# A nanobody against a DUF3572 domain-containing protein

The target is a DUF3572 domain-containing protein from a Hyphomicrobiales bacterium.

Target sequence: MKVVNRLKVPRTKSGLNFQEAETVGAAGFSFLASEPEYFSRFASITGIDLSDVAETAGTREFLGGVLEYLMNDESLLLSFCQNNNFQPASVRSAQLILSGNNSEH

Starting nanobody, numbered sequentially along the chain: QVQLQESGGGLVQPGGSLRLSCAASGTTFNLPLMGWYRQAPGKERELVASILNGGYINYAESVEGRFTISRDNVKNTLYLQMNSLKPEDTAMYYCRDFIYDSWGQGTQVTVSS

The two are predicted to dock like this:
């Protein structure tokens, strides 16, 4: 399996930036949304209505929630990481960046 | 950065049909949520329809039953089939990616006899 260069996340600096974290979050959402069973379970557990997704899907809170959900299921997380050539540590870093922005309010 | 390009607009008589296309580029995964908006002169831009990459769909009440949103995840292309067109459907139609908040340039639809 080739490394997927499409989500070039820098590893030489002191961490991911917000754009990189948002991209990891967007890939996570795409992974959940591509499989009806995955998305149905995610929506049920988080209480998200499909009409609300259109208004919230680009927010850092939503994308952070997607990654947090994936991280709570090791098998699902590993599938996501394999499909997108991420390391689980990169997913954790992205989730922290997306959620850490809320502490400044 | 995501780029969106609409096509398929034009002039059509009431009761006619048009199919809009929106080609997406600049991403390596299927955009999870995309949609069509429209803006008539002097009005606010309004959501027409949205679709998840797995196929869940929402429609505005004004178009339900007449319009069909779909997507081709292999071609990374979003479609809007518009049937039974009315003069009230006259607007600039925009493709949107909800994640990166990317918009196309728009394609004009004019329904007039």
């Amino acid at each position: 399996m080739k490394v997927v260069n499409r989500l070039k996340v820098p590893r030489t600096k002191s961490g991911l930036n917000f754009q990189e974290a948002e991209t990891v979050g967007a890939a996570g959402f795409s992974f959940l949304a591509s499989e009806p069973e995955y998305f149905s379970r995610f929506a049920s557990i988080t209480g998200i209505d499909l009409s609300d997704v259109a208004e919230t899907a680009g927010t850092r809170e939503f994308l952070g929630g997607v990654l947090e959900y994936l991280m709570n299921d090791e098998s699902l997380l590993l599938s996501f990481c394999q499909n997108n050539n991420f390391q689980p540590a990169s997913v954790r870093s992205a989730q922290l960046i997306l959620s850490g922005n809320n502490s400044e309010h | 950065q995501v780029q969106l390009q609409e096509s398929g607009g034009g002039l059509v008589q009431p009761g006619g049909s048009l199919r809009l296309s929106c080609a997406a580029s600049g991403t390596t995964f299927n955009l999870p949520l995309m949609g069509w908006y429209r803006q008539a002169p002097g009005k606010e831009r309004e959501l027409v329809a949205s679709i998840l990459n797995g196929g869940y769909i929402n429609y505005a009440e004004s178009v339900e039953g007449r319009f069909t949103i779909s997507r081709d995840n292999v071609k990374n292309t979003l479609y809007l089939q518009m049937n039974s067109l009315k003069p009230e459907d006259t607007a600039m139609y925009y493709c949107r990616d909800f994640i990166y908040d990317s918009w196309g340039q728009g394609t004009q639809v004019t329904v007039s006899s």

All structures and binding effects here are model predictions, and experiments might show something different.

## The CDR2 turn and its surroundings

The starting nanobody is our template, and the first variant gives it two mutations, Y56D and Y100T. Tyr56, in CDR2, lies against the target's Phe39 and Leu50 and hydrogen-bonds to its Ser40, while Tyr100, in CDR3, only grazes target Thr23 and Ala26. Predicted binding is much weaker, with no reliable docking arrangement. A carboxylate is probably a poor partner for the greasy Phe39 and Leu50, though we cannot separate the two mutations.

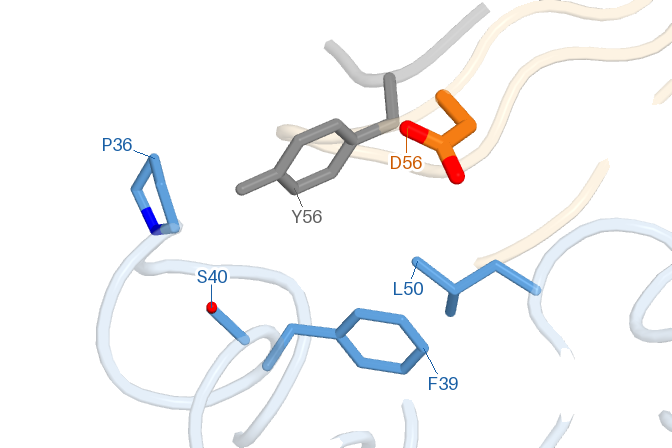
Y56D near target Pro36, Phe39, Ser40 and Leu50, with the old side chain in gray, the new one in orange and target residues in blue. Only one of the repeated predictions is pictured each time, with dashes for its possible hydrogen bonds; the text goes by what most predictions agree on, which may be fewer bonds.

G55D puts a charge on a CDR2 glycine that has no consistent contact with the target. The variant is predicted to bind far more weakly and has no well-defined pose. Lost contacts cannot explain this; the turn may need glycine's backbone freedom, or may not accept a charge here.

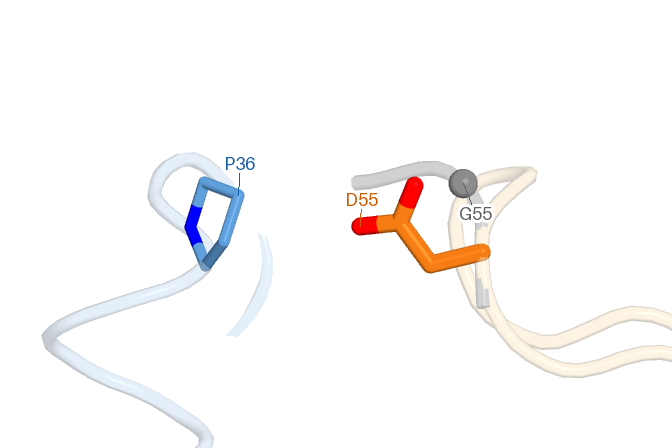
G55D beside target Pro36.

Next, G54S is paired with Y100Q. The binder's Gly54 makes a backbone-to-backbone hydrogen bond with target Ala33, and its Tyr100 just brushes Thr23 and Ala26. The pair is predicted to destabilize the complex severely, leaving the nanobody's position uncertain. Serine might disturb the close approach of the two backbones, but the loss of the ring at 100 could also contribute.

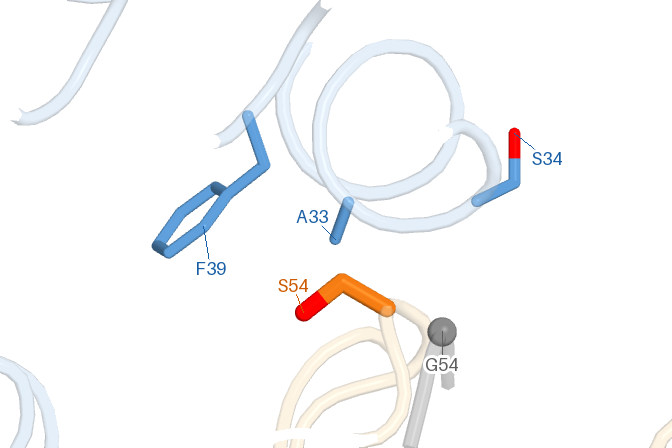
G54S, overlaid on the template's pose, with target Ala33, Ser34 and Phe39.

## The target helix around Ala26 and Phe29

In CDR1, P32W replaces a proline that rests on the target's Phe29 and Ser30. Predicted binding is much weaker, and no convincing pose emerges. Proline is compact and restrains its loop, so an indole probably both crowds the helix and loosens CDR1.

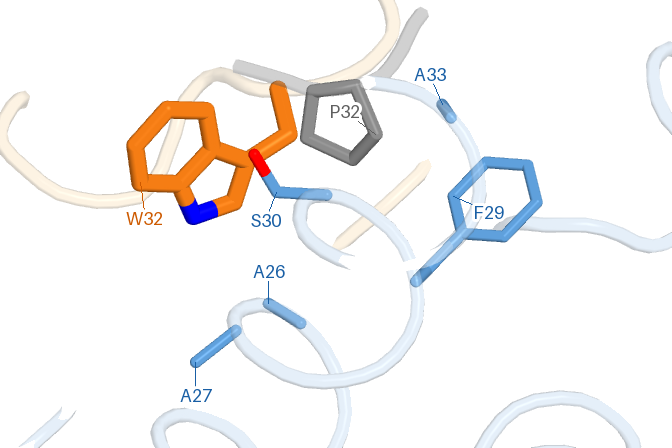
P32W facing target Ala26, Phe29, Ser30 and Ala33.

I99D changes a CDR3 isoleucine that sits among target Ala26, Phe29 and Ala57. This variant is predicted to bind far more weakly, without a dependable binding mode. The likely cost is that aspartate must shed water to enter a nonpolar patch whose side chains offer no hydrogen bonds in return.

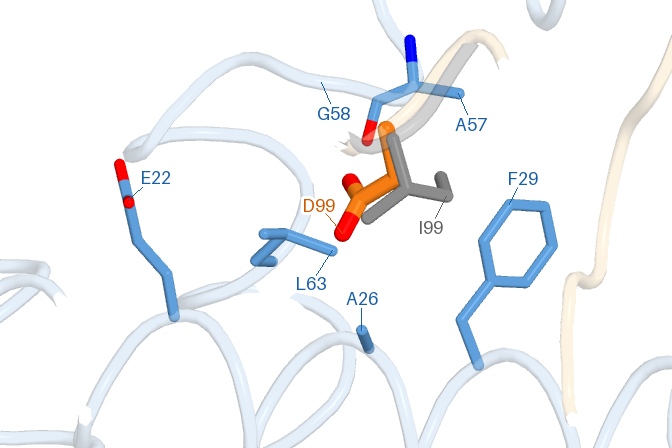
I99D, overlaid on the template's pose, among target Ala26, Phe29, Ala57 and Leu63.

## The patch between target Phe29 and Phe39

Y56I removes the binder tyrosine that touches target Phe39 and Leu50 and hydrogen-bonds to Ser40. Predicted binding is stronger, and this variant becomes the template. Ile56 lies against Pro36 and Phe39, giving up both Leu50 and the hydrogen bond, and the binder's Leu52 loses touch with target Phe29. A compact hydrocarbon seems to suit the proline and phenyl rings well enough to outweigh those losses.

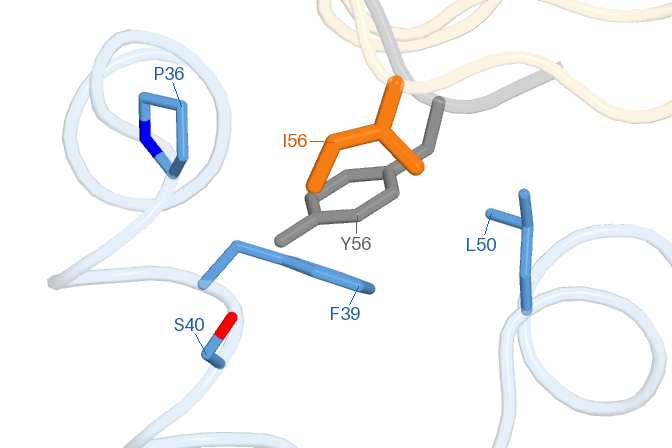
Y56I with target Pro36, Phe39, Ser40 and Leu50.

The next variant combines L52I with the reversion I56Y. In the template's CDR2, Leu52 touches target Ala33, Phe39 and Leu50, and Ile56 touches Pro36 and Phe39. Together the mutations are predicted to destabilize the complex greatly. Ile52 keeps Ala33 and Phe39, Tyr56 reaches only Leu50, and the binder's Leu33 picks up target Phe29. Probably more important, the binder's Asn53 loses its hydrogen bonds to target Ser30 and the Ser34 backbone.

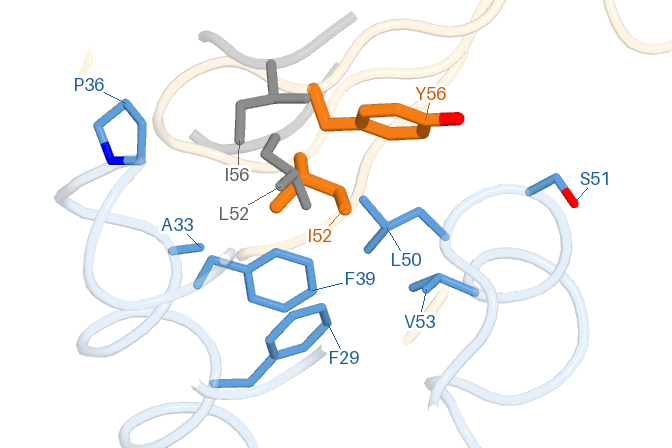
L52I and I56Y with target Ala33, Pro36, Phe39 and Leu50.

P32H puts an imidazole in place of the CDR1 proline that meets target Phe29 and Ser30. Predicted binding is far weaker, and the nanobody cannot be placed reliably. Histidine is smaller and more polar than tryptophan yet also fares badly, suggesting that proline's own shape or rigidity matters.

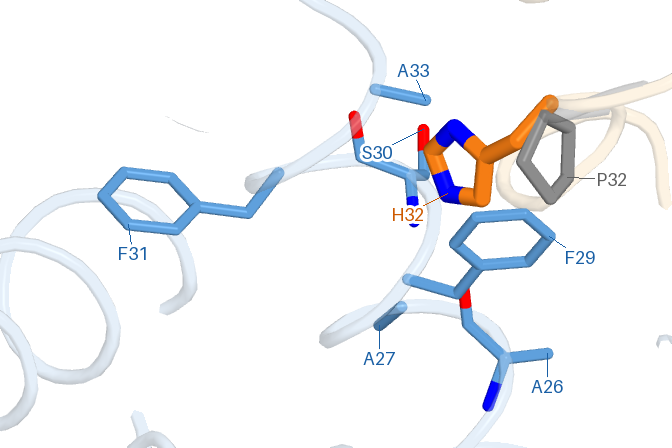
P32H, overlaid on the template's pose, near target Phe29, Ser30 and Ala33.

L52I alone swaps the binder leucine that touches target Ala33, Phe39 and Leu50 for its isomer. The variant is predicted to bind much more weakly, so this mutation needs no help from I56Y to do harm. Ile52 contacts Phe39 and Val53, and the binder's Leu33 gains target Phe29, but its Asn53 loses both hydrogen bonds to Ser30 and its contact with Ala33. Isoleucine branches right beside the backbone, which may push the neighbouring asparagine out of position.

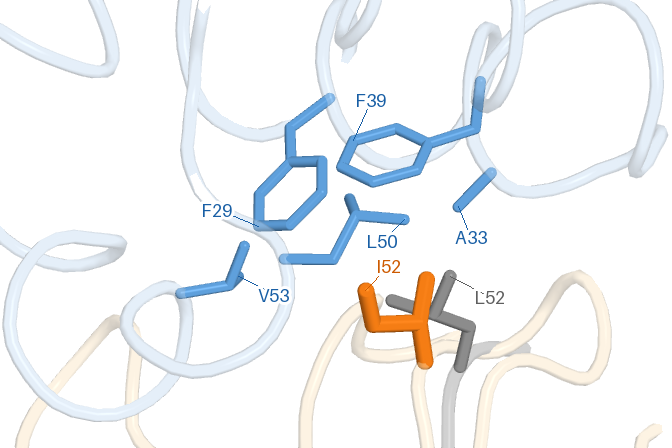
L52I among target Phe29, Ala33, Phe39, Leu50 and Val53.

## CDR3 and CDR2 on either side of target Phe29

I99V and Y100F each trim a CDR3 side chain. In the template, Ile99 touches target Phe29 and Ala57, while Tyr100 skims Thr23 and Ala26. The pair is predicted to stabilize the complex, and both mutations go into the template. Val99 contacts Ala26, Phe29 and Leu63, and Phe100 settles against Glu22 and Ala26. The binder's Leu33 and Leu52 both gain target Phe29. Dropping a methyl and a hydroxyl may let the nanobody sit closer to the helix, although this variant cannot tell us which matters more.

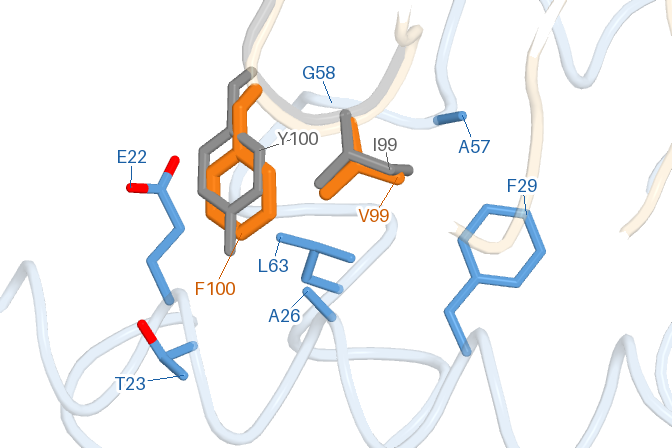
I99V and Y100F with target Glu22, Ala26, Phe29, Ala57 and Leu63.

On this template, L52I replaces a leucine that now touches target Phe29, Ala33 and Phe39. Predicted binding is weaker. Ile52 holds Ala33 and Phe39 but not Phe29, and the binder's Asn53 again loses its hydrogen bonds to Ser30 and Ser34. The recurrence suggests that residue 52 helps position its neighbour.

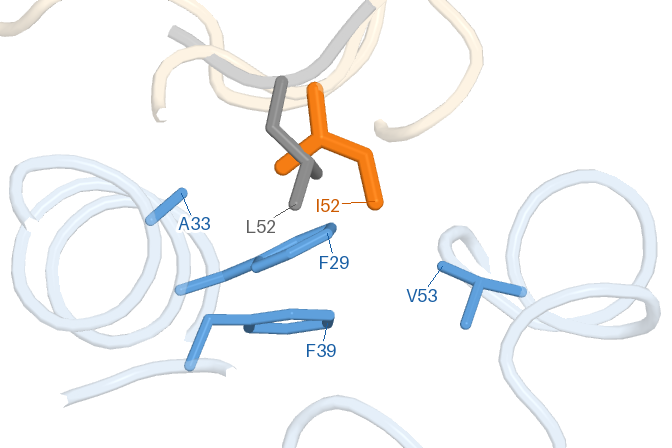
L52I with target Phe29, Ala33, Phe39 and Val53.

Another variant joins L52I to G54E, altering both the leucine against target Phe29, Ala33 and Phe39 and the glycine bonded to the Ala33 backbone. It is predicted to bind far more weakly. Ile52 touches Phe39 and Val53, and Glu54 makes no lasting contact. The binder's Asn53 trades its bonds to Ser30 and Ser34 for one to the Ala33 backbone, as though the turn has slipped along the helix. The larger loss than with L52I alone suggests that glutamate adds its own penalty.

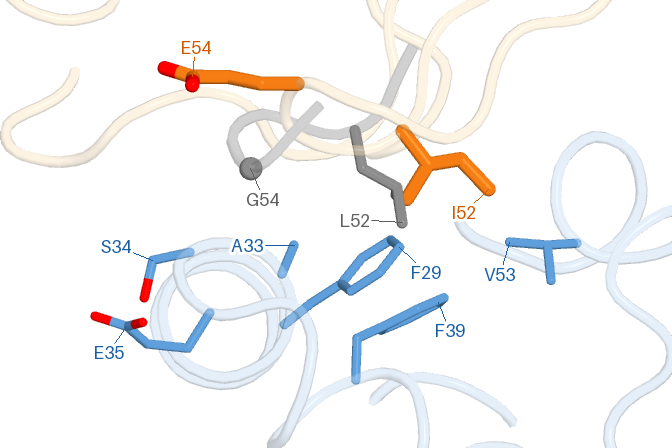
L52I and G54E near target Phe29, Ala33, Ser34, Glu35 and Phe39.

L52I with G55D changes that same leucine, on target Phe29, Ala33 and Phe39, along with the glycine that has no regular partner. This combination is predicted to destabilize the complex markedly. Ile52 retains only Phe39, Asp55 meets Pro36, and the binder's Asn53 makes the same switch to Ala33. A carboxylate against proline is probably little compensation for the lost hydrogen bonds.

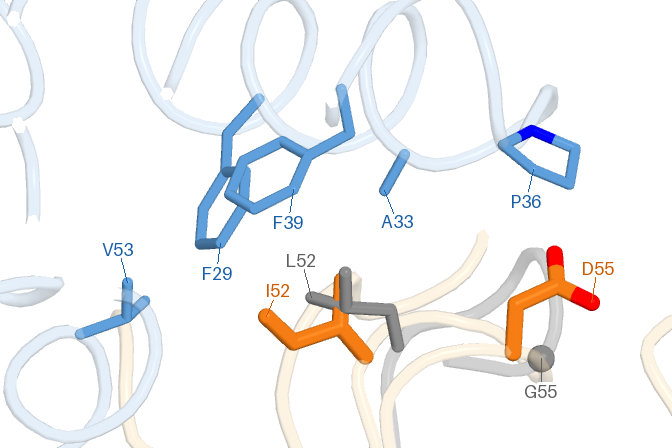
L52I and G55D with target Phe29, Ala33, Pro36 and Phe39.

## CDR1 and the centre of the interface

F29Y adds a hydroxyl to the binder's own Phe29, which lies in CDR1 over target Ala26 and Ala27. Predicted binding is weaker. Tyr29 keeps only Ala26 and gains no hydrogen bond. Alanine side chains cannot satisfy a hydroxyl, so the ring may shift to keep it in water.

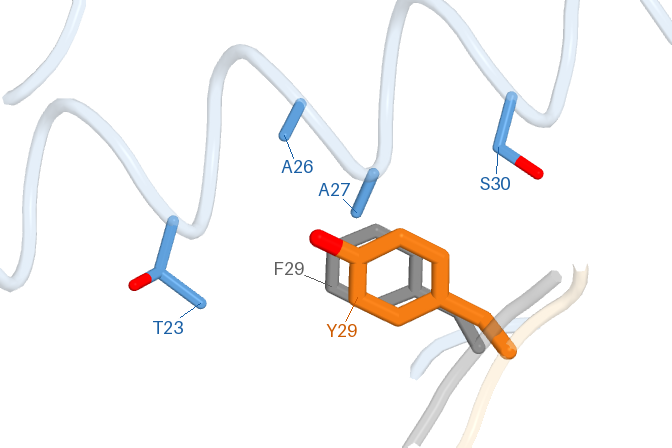
F29Y in the binder, near target Thr23, Ala26, Ala27 and Ser30.

L52Y brings an aromatic ring to the CDR2 site where leucine meets target Phe29, Ala33 and Phe39. The variant is predicted to bind more tightly and becomes the template. Tyr52 contacts Phe29, Phe39 and Val53, and the binder's Asn53 keeps its hydrogen bonds. The binder's Leu33 gives up target Phe29 and Val53, and its Ile56 gives up Phe39, so one ring appears to take over packing that was previously shared. Tyrosine, like leucine, has no branch at the beta carbon, which may explain why it is accommodated where isoleucine is not.

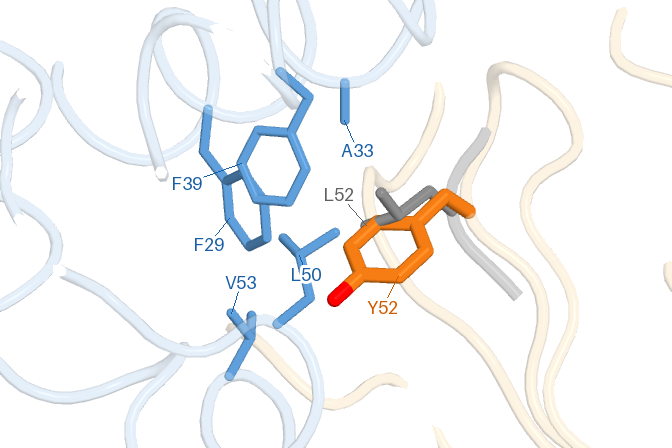
L52Y among target Phe29, Ala33, Phe39, Leu50 and Val53.

## Loop contacts at target Ala33 and Ala26

G54E is now combined with I56Y. The template's Gly54 bonds to the backbone of target Ala33, and its Ile56 rests on Pro36. Predicted binding is much weaker, with no trustworthy pose. Both substitutions have appeared in unfavorable variants before, and either could be responsible.

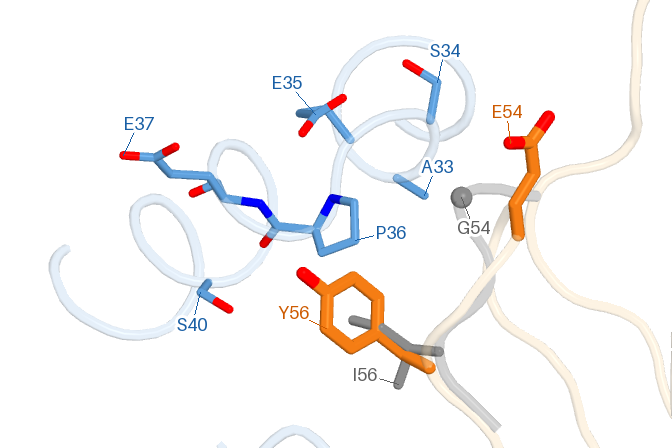
I56Y and G54E, overlaid on the template's pose, near target Ala33, Glu35, Pro36, Glu37 and Ser40.

G54M places a long, uncharged side chain on the binder glycine that hydrogen-bonds to target Ala33. It is predicted to destabilize the complex. Met54 preserves that bond and adds contacts with Ala33, Ser34, Pro36 and Phe39, but the binder's Asn53 loses both its hydrogen bond and its packing with Ser34. A side chain can evidently fit here, though perhaps only by straining the turn at Asn53's expense.

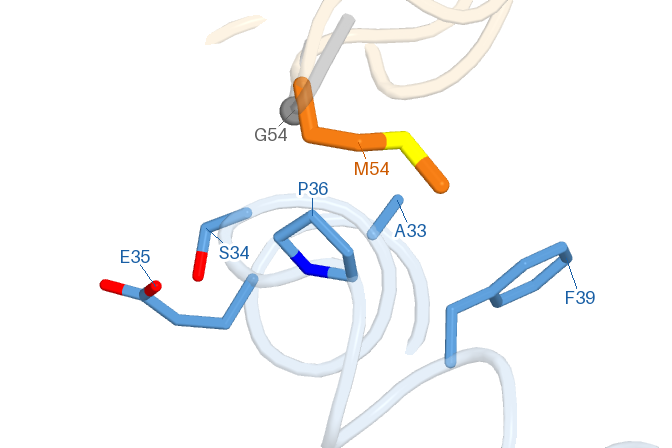
G54M with target Ala33, Ser34, Pro36 and Phe39.

V99I restores a methyl group to the CDR3 valine that touches target Ala26 and Phe29. The variant is predicted to bind more weakly, even though Ile99 keeps both contacts and adds Ala57 and Leu63. The contacts do not explain the loss, and slight crowding is only a guess. The comparison does support valine in its own right, while Phe100's separate contribution remains unknown.

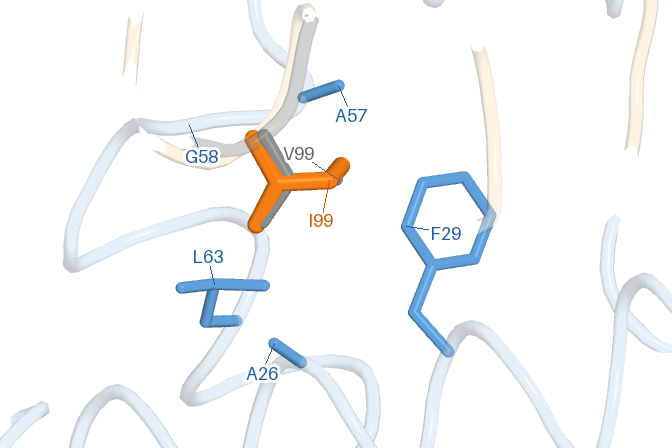
V99I among target Ala26, Phe29, Ala57 and Leu63.

G54E by itself puts an acid on the binder glycine bonded to target Ala33. Predicted binding is far weaker. The nanobody adopts a different pose, in which Glu54 has no persistent partner. Glutamate fares worse than methionine, so charge probably adds to the cost of losing glycine, perhaps through repulsion from the target's Glu35 and Glu37.

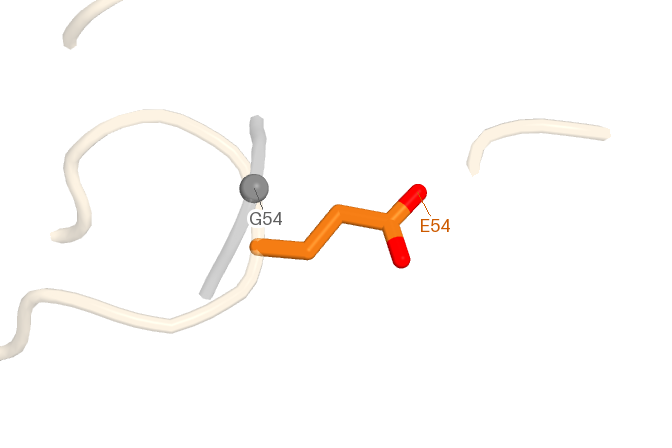
G54E, with the template overlaid on the variant's pose and no target residue near enough to draw.

## What the target wants from a binder

The best design overall carries L52Y, Y56I, I99V and Y100F. It is predicted to bind much more tightly than the starting nanobody, and its interface is modelled with confidence.

Final sequence: QVQLQESGGGLVQPGGSLRLSCAASGTTFNLPLMGWYRQAPGKERELVASIYNGGIINYAESVEGRFTISRDNVKNTLYLQMNSLKPEDTAMYYCRDFVFDSWGQGTQVTVSS

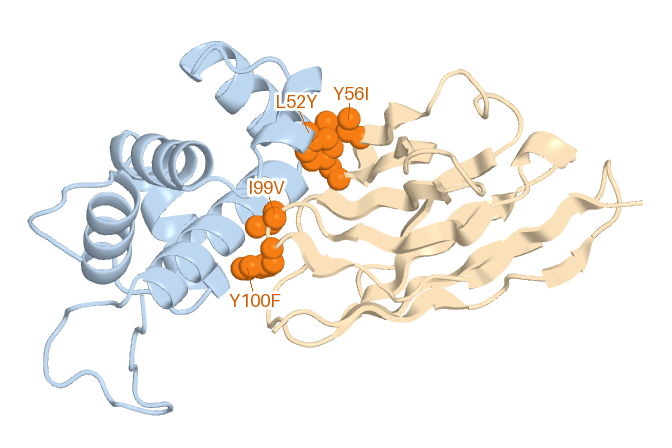
The final complex, with the target in pale blue, the binder in pale orange and the mutated side chains as orange spheres.

The predictions favor nonpolar packing around a small set of hydrogen bonds. At binder position 52 they prefer a tyrosine spanning target Phe29, Phe39 and Val53, and at 56 a compact isoleucine against Pro36. In CDR3 they favor valine at 99, on target Ala26 and Phe29, with the less certain Phe100 beside it. In CDR1 they favor phenylalanine at 29, over the target's alanines, and proline at 32. The binder's Leu33 and Phe98 cover target Ala54 but are never varied.

The polar anchor is the binder's Asn53, bonded to target Ser30 and Ser34, supported by backbone bonds from Asn30 to target Ser30 and from Gly54 to target Ala33. Asn53 is never mutated either, but every variant seen to lose its bonds has weaker predicted binding.

The predictions therefore favor keeping glycine at binder positions 54 and 55, and avoiding acids at 54, 55, 99 and probably 56. They also argue against isoleucine at 52, an aromatic ring at 32 and an added hydroxyl at 29. Extra contacts are not enough on this surface, as Met54 and Ile99 both touch more of the target and are still predicted to bind more weakly.